Scientist: The target is a lipocalin-like domain-containing protein from Flavobacteriaceae: MKNYLRPFLLVIVFVSCSNNDDDIDNQLVGSWNWLESSGGIAGSTTTPTSTGNTISVVISTNSLKQFTNGNLTFETNYTIEVRKSEIFGGQREMIIYENGFKQSFERKGNKLILYGECNDCFQSEYEKG

The starting nanobody, numbered sequentially like the target, is: DVQLVESGGGLVHPGGSLRLSCAASGRTLSIFAMGWFRQAPGKDREFVAAINWGAGSTYYADSVQGRFTISRDNDKNSVYLQMNSLKPEDTAVYYCAALSFDGNPGKEEYADYWGRGTQVTVSS

Folding the sequences together gives this model.
């Protein structure tokens, strides 16, 4: 389990500590507003406008909560592990959910994109809240 | 644990309608999507319809597109399948399913929870 690696384990103190912005927590942790999802069997795109719902996601170090129109509707724990990505084709850090489902991710400025790790899975784009 | 209970199955003539319901209980905040699969005698279980628990986006198998409508009520932790223009080939046991992650709801291997099923029979 990786999501608590940096601190608690402040054992890290003698490791060549990096103050680098590449830290996974720095890329994922935060409040995120849903912009769109696409993919699935039909390749359809859904948005707050097309569905009439707003979604925000609060990602903490080892947990994720989803709010629909301000109400908590989904929550899960997760870990970060290095696995082979079907989306990107190589080894990379990925979100592993409680049931083993995997998502790869990209952080582009204020945007976060989550990719379900299968050919017919969804990808979802978010903006920092 | 999540428990799913289906209701609303029955016998109907071709061209008729039925409405299935599925109520979830237990750890319902672990549900990301819910939907329906069906299995006719001697056939593999196949996807019917699904709805995203948060966004409300819907997905349908080609065989039911335009005839079936899936909807949800998050306050009651329930999903519904309105089945119109029913055909003999819609005869099957209909199973409610729930996914606990943002996977492909059209593939049964991504469903983490299943109901016991409800029989739908379309016959003269």
């Amino acid at each position: 389990m990786k999501n608590y690696l940096r601190p608690f384990l402040l054992v890290i103190v003698f490791v060549s500590c990096s103050n680098n912005d590449d830290d996974i927590d720095n890329q994922l942790v935060g409040s995120w507003n849903w912009l769109e999802s696409s993919g699935g069997i039909a390749g359809s795109t859904t948005t707050p406008t097309s569905t009439g719902n707003t979604i925000s996601v609060v990602i903490s170090t080892n947990s994720l909560k989803q709010f629909t129109n301000g109400n908590l509707t989904f929550e899960t724990n997760y870990t970060i592990e290095v696995r082979k990505s079907e989306i990107f084709g190589g080894q990379r850090e990925m979100i592993i959910y409680e049931n083993g489902f995997k998502q790869s991710f990209e952080r582009k400025g204020n945007k976060l994109i989550l990719y379900g790790e299968c050919n017919d899975c969804f990808q979802s784009e978010y903006e920092k809240g | 644990d999540v428990q799913l209970v289906e209701s609303g199955g029955g016998l109907v003539h071709p061209g008729g309608s039925l409405r299935l319901s599925c109520a979830a209980s237990g750890r319902t905040l672990s549900i990301f999507a819910m939907g329906w699969f069906r299995q006719a005698p001697g056939k593999d279980r196949e996807f019917v319809a699904a709805i995203n628990w948060g966004a409300g986006s819907t997905y349908y198998a080609d065989s039911v597109q335009g005839r079936f409508t899936i909807s949800r009520d998050n306050d009651k932790n329930s999903v519904y399948l309105q089945m119109n223009s029913l055909k003999p080939e819609d005869t099957a046991v209909y199973y409610c399913a729930a996914l606990s992650f943002d996977g492909n709801p059209g593939k049964e291997e991504y469903a983490d929870y299943w109901g016991r099923g409800t029989q739908v029979t379309v016959s003269s």

Colleague: All structures and binding effects here are computed, and none has been checked by experiment.

Scientist: The first round makes G103→Y and D112→T in the binder's CDR3. What happens?

Colleague: The pair is predicted to impair binding. Y103 lies against target F101, C118 and C121, where glycine offered little contact. But T112 gives up the aspartate's hydrogen bond to target N99, and binder P105 leaves target F122. Those losses may outweigh the new packing.

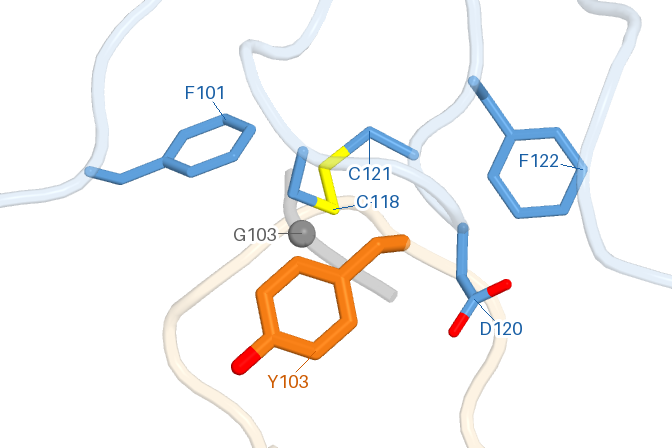
G103→Y near target F101, C118 and C121, with the old side chain gray, the new one orange and target residues blue. In every panel, a dashed line is a polar contact in that particular model; some don't hold up in repeat predictions, and the text doesn't count them.

Scientist: What about S30→N in CDR1 with N104→Q in CDR3?

Colleague: Predicted binding is impaired. Position 30 only grazes target F74 and E75 either way. The longer Q104 keeps the hydrogen bond to target D120's backbone but no longer rests against that residue, and binder D112 loses its bond to target N99. Looser CDR3 contact is a plausible cause.

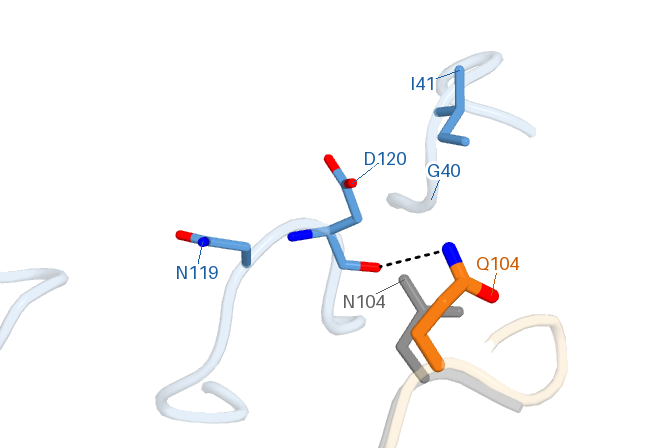
N104→Q near target I41, N119 and D120.

Scientist: And S30→A with G103→N?

Colleague: These are also expected to impair binding. A30 stays marginal, while N103 meets target F101 and binder N104 meets target I41. However, hydrogen bonds disappear from binder S100 to target N99 and from binder N104 to target D120, perhaps because replacing the flexible glycine shifts the loop.

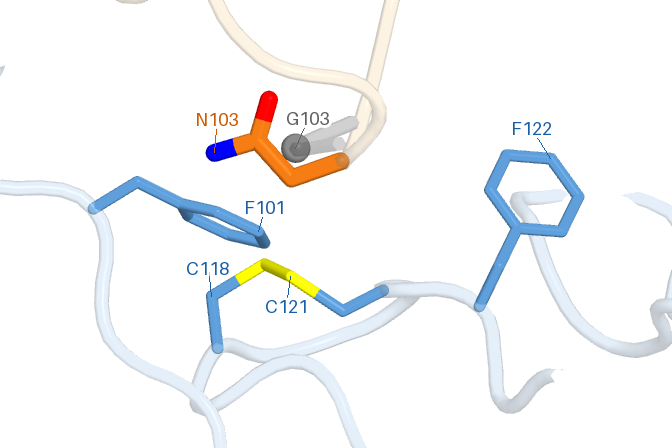
G103→N near target F101, C121 and F122.

Scientist: What does A55→G do in CDR2?

Colleague: It is predicted to impair binding severely. A55 sits against target W34, and its backbone hydrogen-bonds to target T51 and N53. With glycine, the complex has no reliable modelled arrangement. Losing the methyl group probably removes a nonpolar contact and loosens the backbone that makes those bonds.

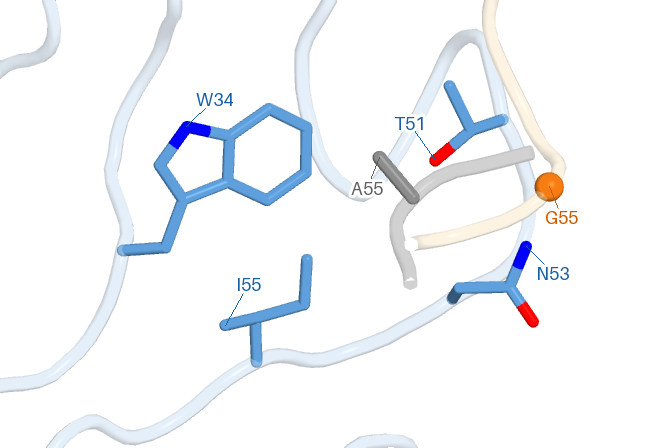
A55→G laid onto the earlier design's pose, near target W34, T51 and N53.

Scientist: How do L29→Q in CDR1 and N104→L fare?

Colleague: Together they greatly impair predicted binding. L29 nestles against target L72, T73 and E75, with a backbone hydrogen bond to E75, while N104 bonds to target D120. The variant's placement is too uncertain to read contacts from. Polar glutamine may suit the leucine's site poorly, but either change could be responsible.

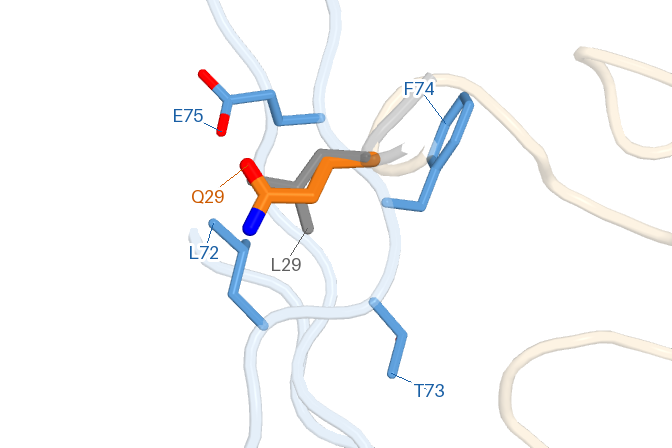
L29→Q near target L72, T73, F74 and E75.

Scientist: Suppose A55→G comes with N104→R.

Colleague: The prediction is sharply impaired binding, with no dependable position for the nanobody. The original residues touch target W34 and D120, respectively. Since A55→G alone does comparable damage, this says little about the arginine.

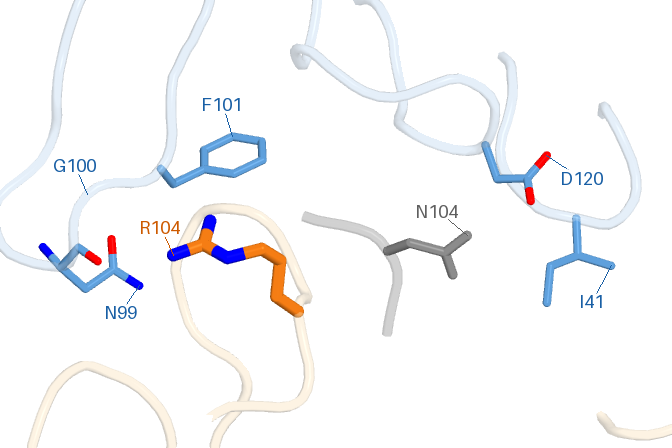
N104→R laid onto the earlier design's pose, near target I41, F101 and D120.

Scientist: What comes of Y59→F in CDR2 with P105→L in CDR3?

Colleague: They are predicted to impair binding. Both original residues lean on target F122. F59 still does, but L105 has no lasting contact with the target. Proline's rigid ring may help hold the loop there, though the missing tyrosine hydroxyl could matter too.

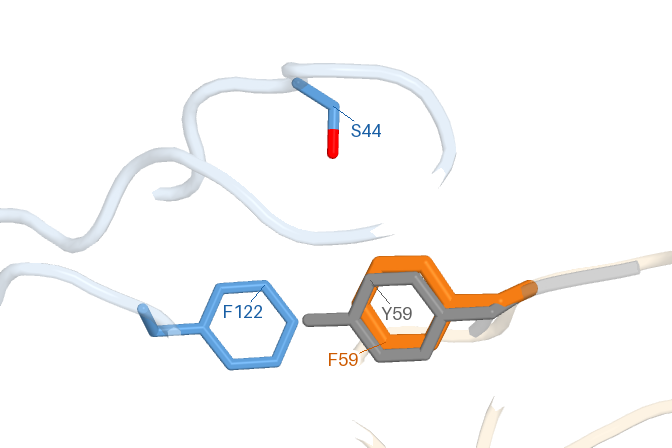
Y59→F near target S44 and F122.

Scientist: And Y59→V alone?

Colleague: That impairs modelled binding as well. Valine loses target F122 and merely brushes target A42, suggesting it is too short to replace an aromatic ring. Binder D102 gains contact with target F101, but binder D112 loses its hydrogen bond to target N99.

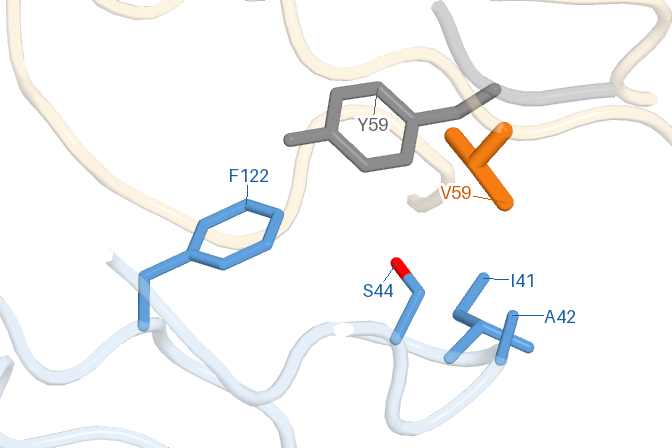
Y59→V near target A42, S44 and F122.

Scientist: What is the effect of S100→F in CDR3?

Colleague: Binding is expected to be impaired. Serine's hydrogen bond to target N99 gives way to contact between the new ring and target K2. Binder S57 also leaves target T46, P105 leaves target F122, and N104 loses its bond to target D120. The bulky ring may displace the nanobody. The starting sequence remains the working design.

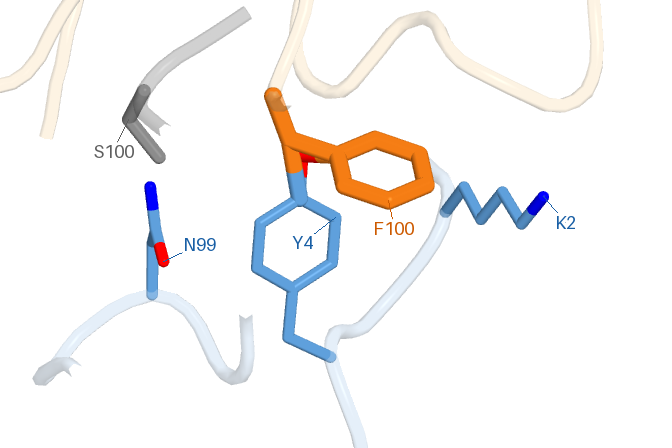
S100→F near target K2, Y4 and N99.

Scientist: How about the binder changes F32→L in CDR1 and F101→L in CDR3?

Colleague: This pair is predicted to improve binding, and it becomes the working design. L32 keeps contact with target F74 and adds target F101. Binder position 101 moves from target N99 and F101 to target C121.

Binder D102 now rests on target F101 and forms a backbone-to-backbone hydrogen bond with target F122. Binder N104 exchanges its earlier contacts with target D120 for the same kind of bond, while binder S100 loses its bond to target N99. The smaller, still hydrophobic leucines may let CDR3 settle alongside the target's backbone, though neither can be credited separately.

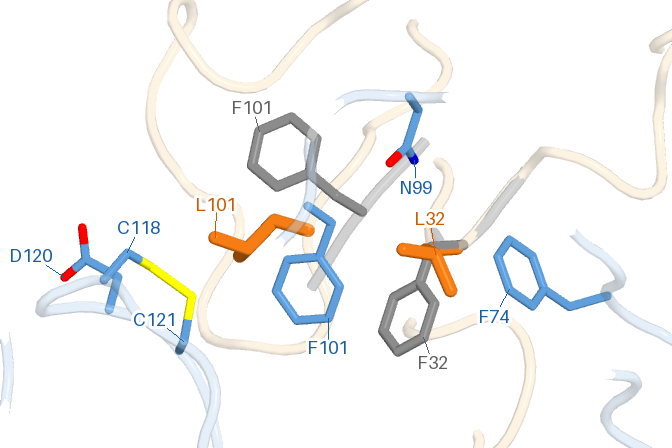
F101→L and F32→L, with the old binder laid onto the new pose, near target F74, F101 and C121.

Scientist: From there, what do L29→F and A55→G do?

Colleague: They cause a large predicted impairment of binding. L29 lies along target L72, T73 and E75, and A55 touches target W34 and bonds to target N53, but the variant cannot be placed with confidence. The glycine could account for this, leaving phenylalanine's effect unresolved.

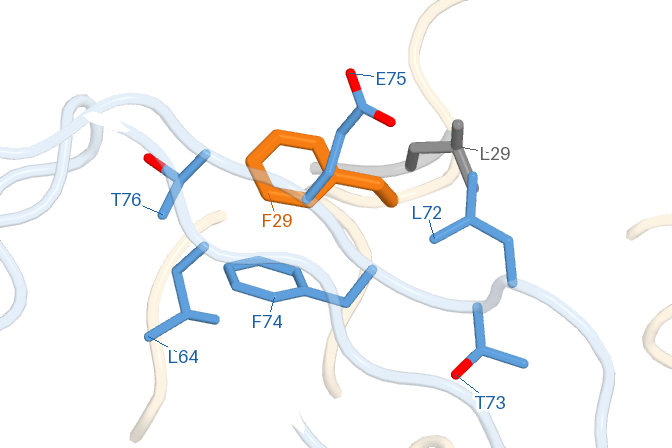
L29→F laid onto the earlier design's pose, near target L72, T73 and E75.

Scientist: What about K107→L in CDR3?

Colleague: By itself, it is predicted to impair binding drastically. The positive lysine forms a salt bridge with target D120, which leucine cannot supply, and the modelled complex becomes unreliable. That charge pairing appears to anchor the loop.

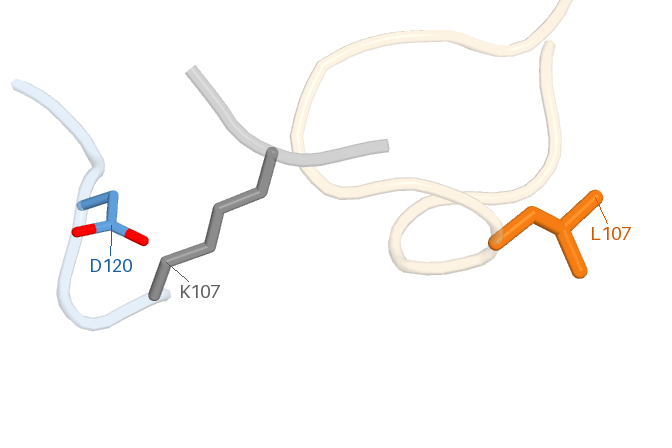
K107→L laid onto the earlier design's pose, near target D120.

Scientist: And T28→M in CDR1 with N52→L in CDR2?

Colleague: Computed binding is impaired. Position 28 just skims target T73 either way, and L52 loses asparagine's faint contact with target F122. Binder S100 gains a backbone bond to target N99 and binder N104 rests against target D120, but CDR3's backbone pairing with target D120 and F122 is gone. That indirect loss may be the cost.

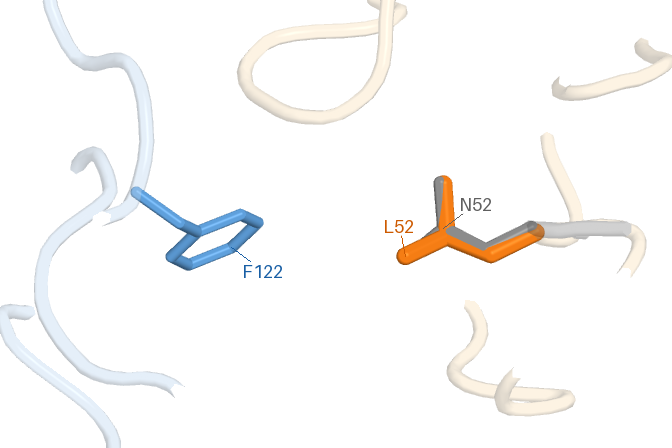
N52→L near target F122.

Scientist: Where do G103→S and N104→A lead?

Colleague: Predicted binding is essentially unchanged, so the working design stays. S103 makes fuller contact with target C121 than glycine does, and binder S100 gains a backbone bond to target N99. A104 retains the backbone bond to target D120, which evidently does not need asparagine's side chain.

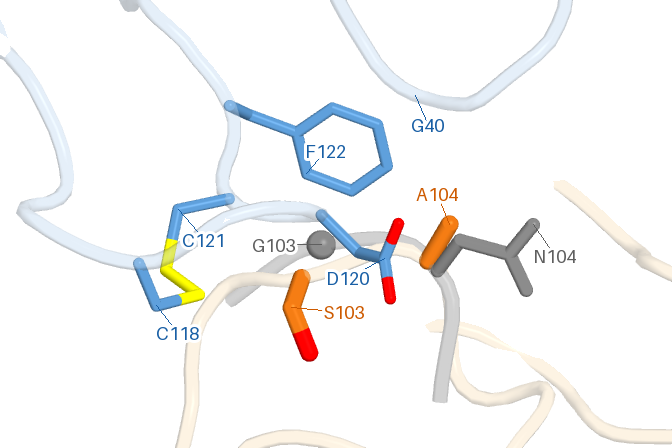
N104→A and G103→S near target D120, C121 and F122.

Scientist: What does N104→R do on its own?

Colleague: It is predicted to improve binding and is carried forward. Arginine keeps the same backbone bond to target D120, so the contacts do not explain the gain. A positive charge near that aspartate might help, but no salt bridge from R104 appears.

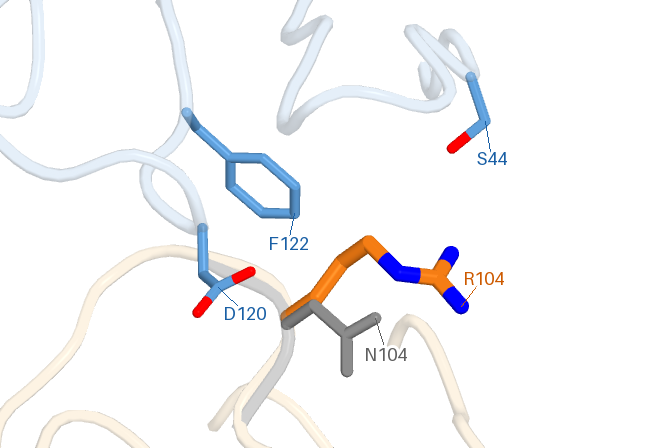
N104→R near target S44, D120 and F122.

Scientist: Which design comes out best overall?

Colleague: The one carrying F32→L, F101→L and N104→R. It is predicted to bind better than the start, with moderate confidence in its interface. Its sequence is: DVQLVESGGGLVHPGGSLRLSCAASGRTLSILAMGWFRQAPGKDREFVAAINWGAGSTYYADSVQGRFTISRDNDKNSVYLQMNSLKPEDTAVYYCAALSLDGRPGKEEYADYWGRGTQVTVSS

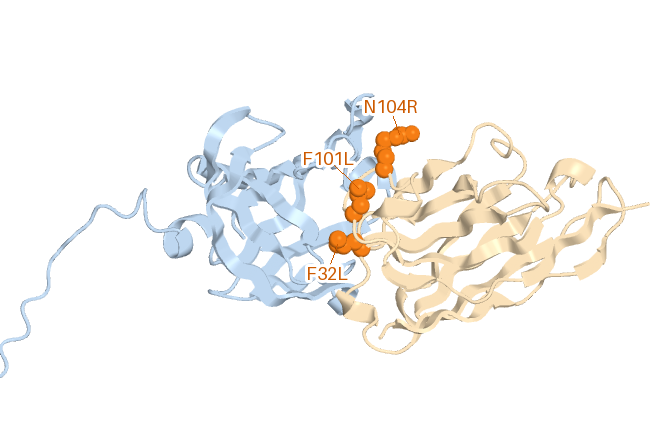
The final complex, with the target pale blue, the binder pale orange and side chains that differ from the start as orange spheres.

Scientist: So what does this target want from a binder?

Colleague: The predictions favor a CDR3 whose backbone pairs with target D120 and F122 through binder positions 104 and 102. They favor lysine at binder 107 for the salt bridge to target D120, which binder Y110 also hydrogen-bonds, and arginine at 104. Leucines at binder 32 and 101 are favored together, covering target F74, F101 and C121.

In CDR2, they favor alanine at binder 55 against target W34 and tyrosine at 59 against target F122. In CDR1, binder L29 lies along target L72, T73 and E75, and binder R27 pairs with target E98, though neither is changed in isolation.

The clearest things to avoid in the binder are glycine at 55 and an uncharged leucine at 107, followed by valine at 59 and a bulky ring at 100. Extra packing tends not to help predicted binding when it comes at the expense of CDR3's hydrogen bonds.